The target is bacterial sortase: MKVYHGSSAVVNKPDIKFSRKNLDFGKGFYVTSYQEQAENWAKRKALRKGTAPIVSAYTLNEDFDRFQILRFEQDNKAWIDFVCACRSGKDIYRNYDIIIGSVANDKVYTAVDMYYRGIWDIERTLSEIKYYKMNDQYCLITQQFIDAKLLFIDSYEVAL

The starting nanobody, numbered sequentially rather than by an antibody scheme, is: EVQLVESGGGVVQPGRSLRLSCAASGFTFSLAPMHWVRQAPGKGLEWIGNILVGDFTNYNPSLKSLVTISRDDSTNTLYLQMNSLRAEDTAIYYCARAKWNTVNYDIGYLAYWGKGTLVTVSS

Co-folded model of the target and the binder:
Amino acid sequence: MKVYHGSSAVVNKPDIKFSRKNLDFGKGFYVTSYQEQAENWAKRKALRKGTAPIVSAYTLNEDFDRFQILRFEQDNKAWIDFVCACRSGKDIYRNYDIIIGSVANDKVYTAVDMYYRGIWDIERTLSEIKYYKMNDQYCLITQQFIDAKLLFIDSYEVAL
Amino acid sequence: EVQLVESGGGVVQPGRSLRLSCAASGFTFSLAPMHWVRQAPGKGLEWIGNILVGDFTNYNPSLKSLVTISRDDSTNTLYLQMNSLRAEDTAIYYCARAKWNTVNYDIGYLAYWGKGTLVTVSS
Repeated sequence: MKVYHGSSAVVNKPDIKFSRKNLDFGKGFYVTSYQEQAENWAKRKALRKGTAPIVSAYTLNEDFDRFQILRFEQDNKAWIDFVCACRSGKDIYRNYDIIIGSVANDKVYTAVDMYYRGIWDIERTLSEIKYYKMNDQYCLITQQFIDAKLLFIDSYEVAL
Repeated sequence: EVQLVESGGGVVQPGRSLRLSCAASGFTFSLAPMHWVRQAPGKGLEWIGNILVGDFTNYNPSLKSLVTISRDDSTNTLYLQMNSLRAEDTAIYYCARAKWNTVNYDIGYLAYWGKGTLVTVSS
């Protein structure tokens, strides 16, 4: 399948040593199947850093045999709990090679925060996030998985 | 080979509690989301809930006050605690696993099933 990474530079050889911590599914290389999503992320980074918005494109080989995956098909309580643990710095993700699910954006993160603070119950929290636009993220956690399954295609600068 | 073996079923009086076990082998148990499902006589499959890494759980809303799912990764064992049992809780109880470590409640994704353990709630 074709996947995309939005950033401030071409990423032809992703290296998890340089990836950020405390993201939705922990430390790893993040891609999406939605080209517009990657473009929007590249634009946001470019605005913050004063750099060019770059999208890198890859083929992701979907034969995950011999690798440890975790897949979230729905934005449920366990997904909320998992994302919160990863964003708080817990390493519950580190024994997987790839984690797949929805993106916790600012509105979803706000709903998750209200839940953990005890202001919203789980039913209110799930109701607030169910109307969000379709998105995804693939967190490639191990370099072994990236090297075996992710093939660089090309890159381009996003038009403003 | 994935194997799932339920135990702890039997005849129990209404109002009592019961803990079911599921012994797992043939996969990395600690990384796999695990599910409980039941089937009452003459009825379809009813998803009870699941548990994943970090002991995070999802429950069927109609059952969440009655059940607790836990796991022991050191013994590869999944548990279902049921409280205040009623006659309508009489069912065959299954533990199950999806092929791709999927975290959802769609029974159609569950590929590996135990043989089940019968729970009969009767006086």

All structures and binding effects here are model predictions, so experiments might show something different.

The first candidate is N58E in the binder's CDR2, where the asparagine hydrogen-bonds to target N76 and the backbone of K77 and A78. Predicted affinity increases, and this becomes the parent sequence, the base for further replacements. E58 gives up those bonds and rests against target K77, which also gains a backbone hydrogen bond with binder T57. A negative charge probably suits the nearby lysine, although no salt bridge is modelled.

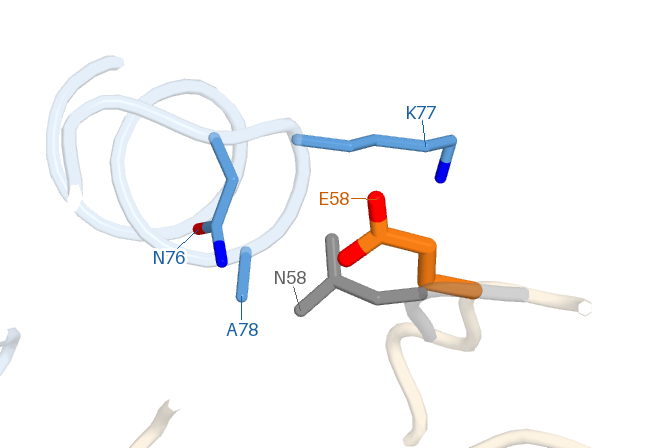
N58E beside target N76, K77 and A78, with the old side chain gray, the new one orange and target residues blue. In every panel, a dashed line is a polar contact in that particular model; the discussion ignores those that don't recur across predictions.

Next door, T57W replaces the threonine making that backbone bond with target K77. Predicted affinity is about the same, so T57 stays. The tryptophan keeps the bond and leans on the lysine, but the added contact seems to count for little.

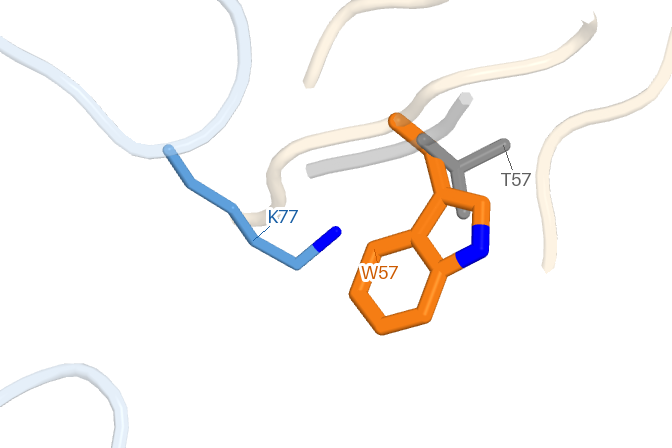
T57W next to target K77.

In CDR3, Y109R changes a tyrosine lying against target E73. This candidate is superior by the score and is carried forward. R109 forms a salt bridge with E73, suggesting that this acidic loop residue prefers a positive partner to an aromatic ring.

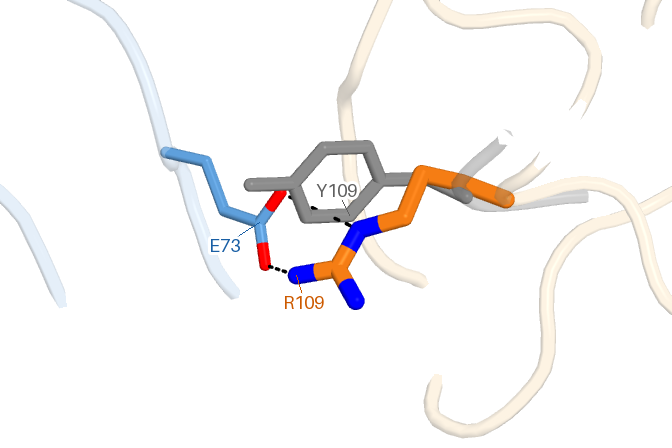
Y109R with target E73.

Binder N104, which now hydrogen-bonds to target E73, is changed by N104T. Predicted affinity increases, and T104 joins the parent sequence. The threonine sits against E73 and hydrogen-bonds to both it and target Q74. Its short, branched side chain plausibly holds a hydroxyl where this polar loop can use it.

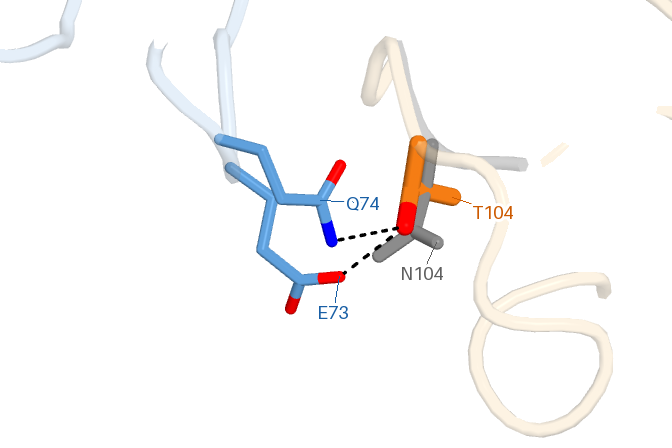
N104T alongside target E73 and Q74.

P33V, in CDR1, replaces a proline touching target L70. The result is superior by the score, so V33 is kept. The valine only grazes L70, so its own contacts do not explain the gain. Removing the proline may let the binder settle differently: F56 now reaches target I92, and E58 bonds to the backbone of target K77 and A78, though some neighboring contacts disappear.

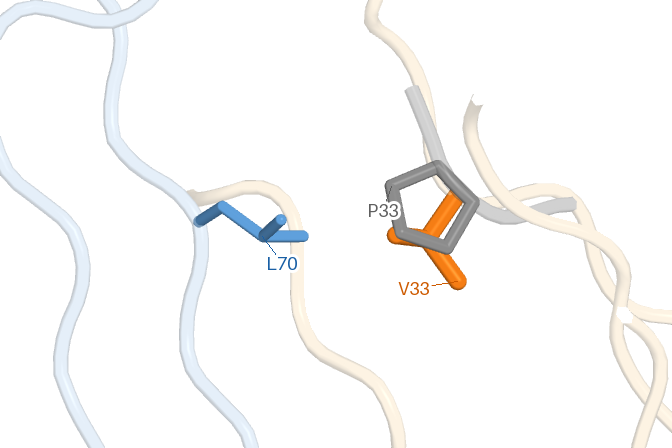
P33V near target L70.

N101M alters a CDR3 asparagine that hydrogen-bonds to the backbone of target I69, touches L70 and pairs backbone to backbone with R71. Predicted affinity decreases, and N101 stays. Methionine retains only the R71 pairing. The likely cost is that its nonpolar side chain cannot replace the amide's bond to the target strand.

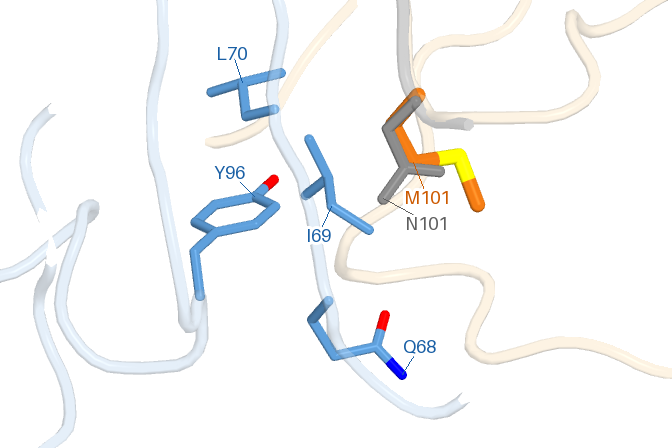
N101M among target Q68, I69, L70 and Y96.

In CDR2, L52R changes a leucine resting on target F72. This candidate is far inferior by the score and is dropped. The arginine touches target A78 and forms a salt bridge with D81, but the F72 contact goes, and binder F56 loses target F82, A85 and I92. A new charge pair apparently cannot repay the disruption of this hydrophobic patch.

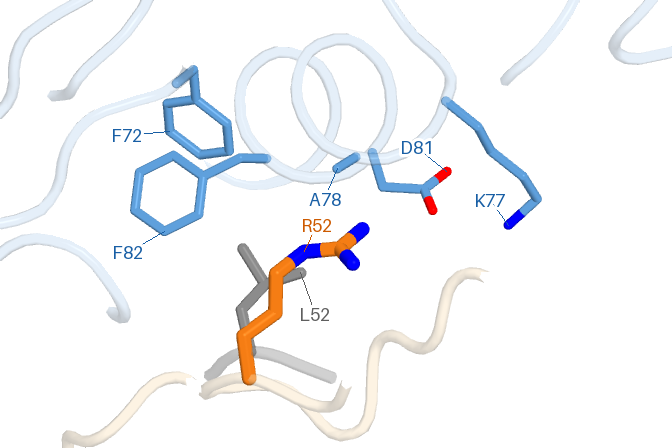
L52R with target F72, K77, A78, D81 and F82.

F56L replaces the CDR2 ring that covers D81, F82 and A85 on the target's helix, plus its loop residue I92. Predicted affinity hardly moves, and the parent sequence keeps F56. Leucine reaches only D81 and F82, which suggests that the outer contacts are dispensable.

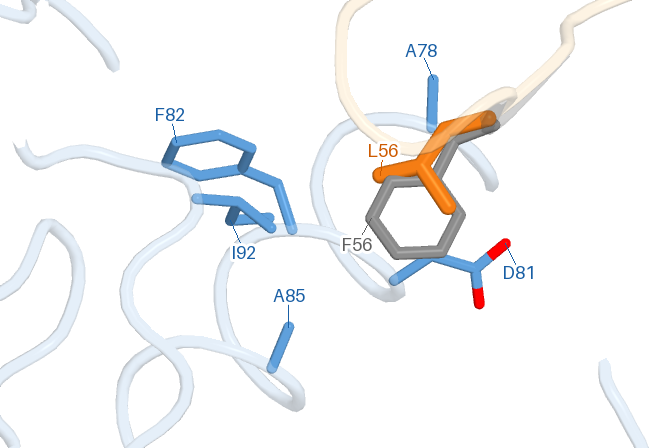
F56L facing target A78, D81, F82, A85 and I92.

Y105S swaps out a CDR3 tyrosine that leans on target Q74. The two versions are level by the score, so Y105 remains. Serine hydrogen-bonds to Q74 while binder T104 loses its own bond to that residue, perhaps making an even trade.

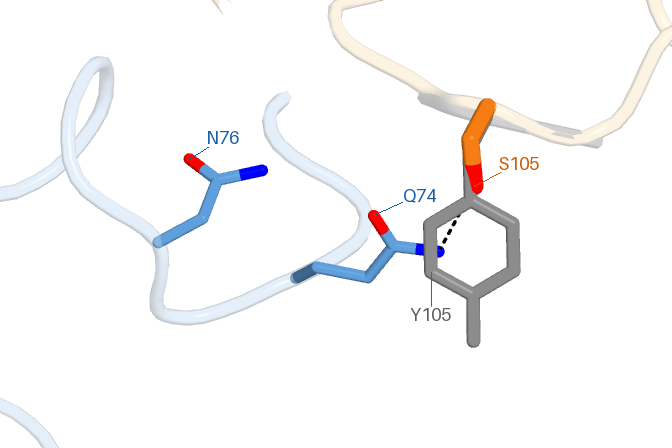
Y105S near target Q74 and N76.

T57W returns in the current parent sequence, where T57 only brushes target K77 and A78. Again predicted affinity holds steady, and the replacement is set aside. The indole lies against K77, as before, with no evident benefit.

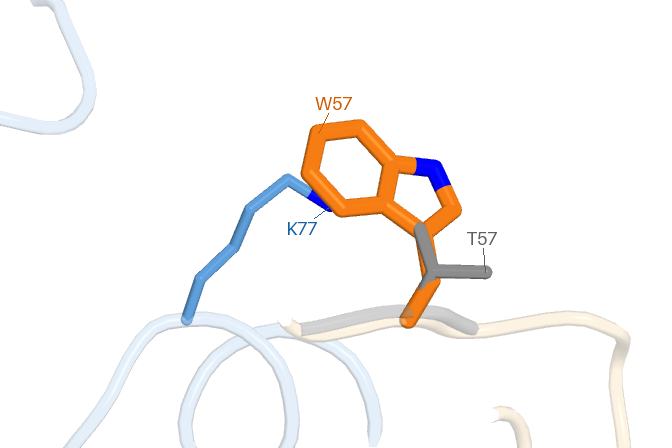
T57W in the updated parent sequence, with target K77.

In CDR1, T28Q lengthens a residue in marginal contact with target Q68. The candidate is comparable by the score and is not kept. Glutamine engages Q68 just as faintly, consistent with a position on the rim of the interface.

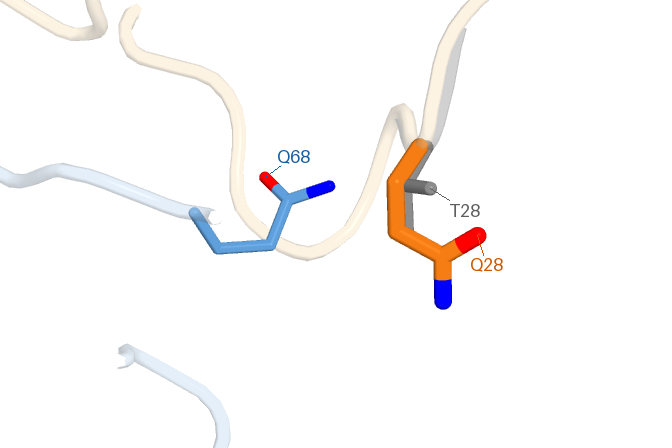
T28Q beside target Q68.

T57S removes a methyl group from the CDR2 threonine skimming target K77 and A78. Predicted affinity is essentially unchanged, leaving T57 in place. Serine just brushes A78. With both smaller and larger residues tolerated, this side chain probably contributes little.

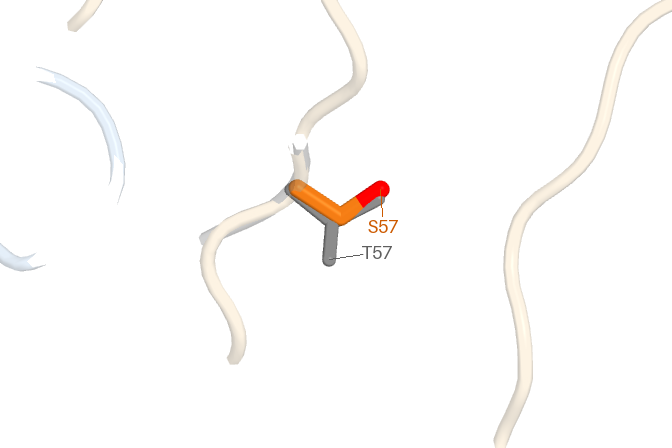
T57S, with no target residue close enough to be drawn.

L31I changes a CDR1 leucine that nestles against target Q68, N95 and Y96 and has a backbone hydrogen bond with Y96. By the score it is roughly a tie, so L31 stays. Isoleucine preserves all these contacts, implying that either branching pattern fits.

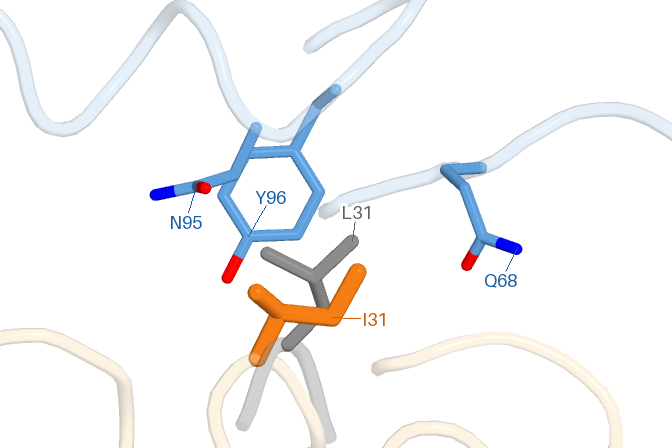
L31I among target Q68, N95 and Y96.

V53I enlarges a CDR2 valine touching target F82, I92 and Y96. There is no appreciable change in predicted affinity, and V53 is retained. Isoleucine meets the same residues, so the patch seems to accommodate the extra carbon without rewarding it.

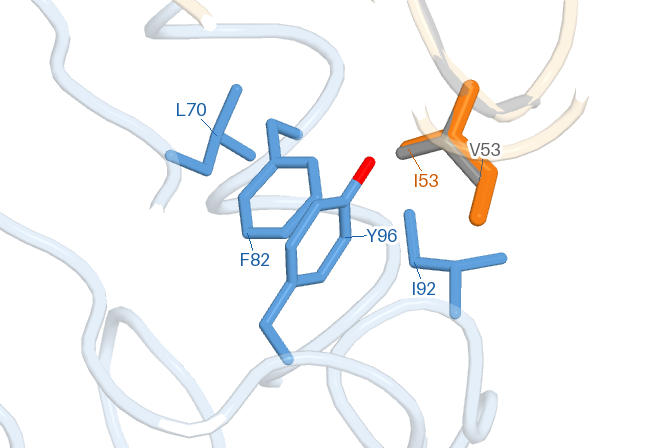
V53I with target L70, F82, I92 and Y96.

T28S trims the CDR1 threonine at the fringe of target Q68. It comes out even by the score and is not adopted. Serine makes the same glancing contact as threonine and glutamine, which likely explains why the choice matters so little.

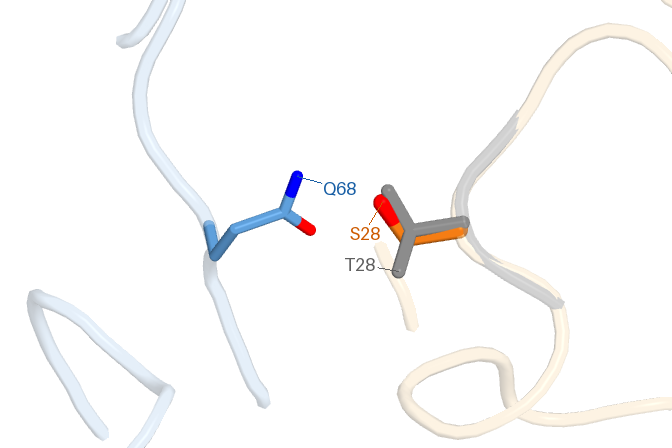
T28S near target Q68.

F56Y adds a hydroxyl to the CDR2 ring contacting target D81, F82, A85 and I92. Predicted affinity stays about level, and the parent sequence stands. Tyrosine keeps all but I92, a contact that leucine also shed without apparent cost.

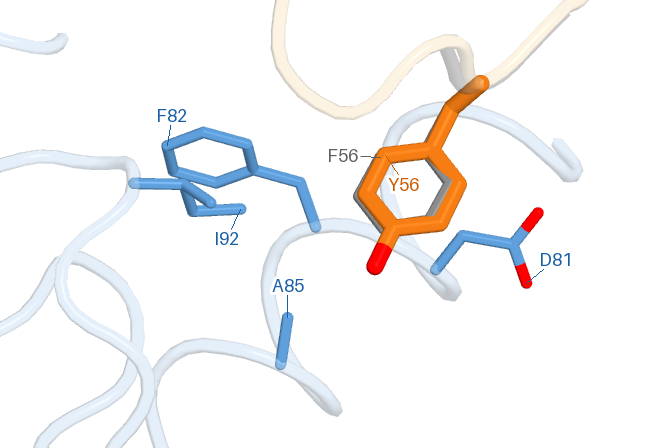
F56Y against target D81, F82, A85 and I92.

V103F replaces a CDR3 valine that touches target F72 and pairs its backbone with those of R71 and E73. Predicted affinity decreases sharply, so V103 stays. Phenylalanine keeps these interactions and adds target L70 and A78, but binder L52 shifts off F72, and binder V53 loses target F82 and Y96. The ring probably crowds CDR2 out of its preferred fit.

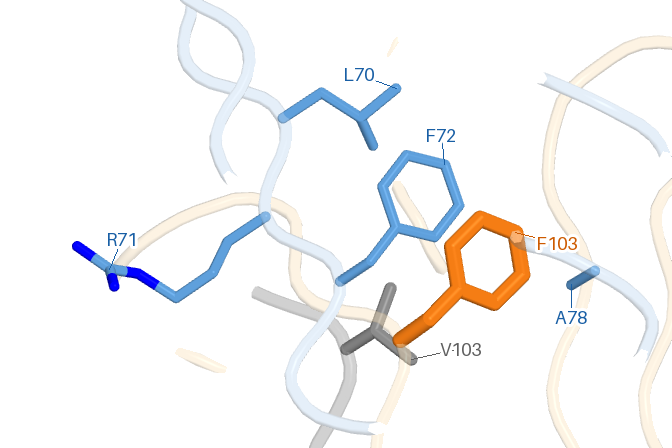
V103F with target L70, R71, F72 and A78.

D106N neutralizes a CDR3 aspartate close to the like charge of target E73. The candidate is equivalent by the score, and D106 remains. Asparagine scarcely reaches E73, binder K99 gains a salt bridge with target D65, and binder T104 loses its bond to target Q74. Either the repulsion is mild or these changes offset one another.

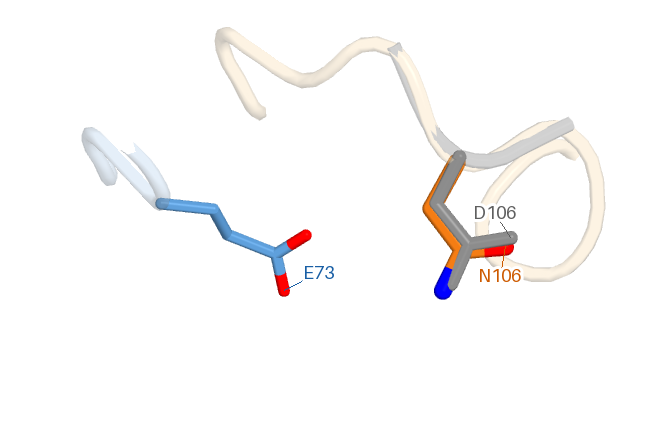
D106N next to target E73.

The best design overall, far superior to the start by the score and with a confidently predicted interface, carries P33V/N58E/N104T/Y109R: EVQLVESGGGVVQPGRSLRLSCAASGFTFSLAVMHWVRQAPGKGLEWIGNILVGDFTEYNPSLKSLVTISRDDSTNTLYLQMNSLRAEDTAIYYCARAKWNTVTYDIGRLAYWGKGTLVTVSS

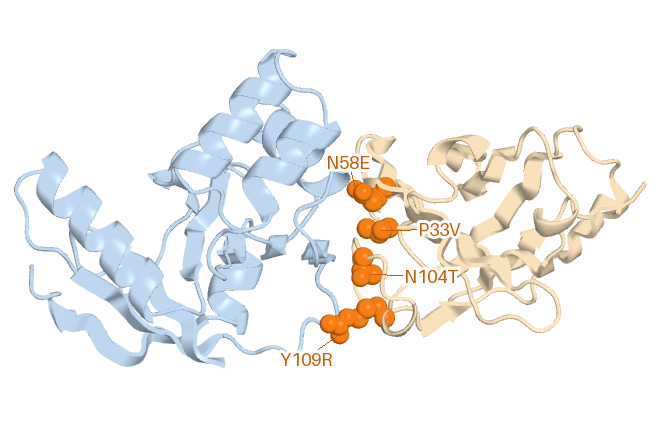
The whole final complex, with the target pale blue, the binder pale orange and the side chains of P33V/N58E/N104T/Y109R as orange spheres.

For this target, the predictions favor a CDR3 that pairs with the backbone along target I69 to E73. That calls for a hydrogen-bonding side chain at binder position 101, as asparagine provides, and a compact one such as valine at 103. Beside the strand, the target's E73 and Q74 loop suits the hydroxyl of binder T104 and the positive charge of R109.

They also favor hydrophobic residues at binder positions 52, 53 and 56, covering target F72, F82, I92 and Y96, with some freedom of size at 53 and 56. Glutamate is preferred to asparagine at binder 58, near target K77. In CDR1, valine is preferred to proline at 33, while either leucine or isoleucine serves at 31. The replacements tried at binder 28, 57, 105 and 106 make little predicted difference.

The things to avoid in the binder are a long charged residue at 52, a bulky ring at 103 and loss of the polar side chain at 101. In these models, an added contact or salt bridge is a poor bargain when it displaces the hydrophobic packing around it.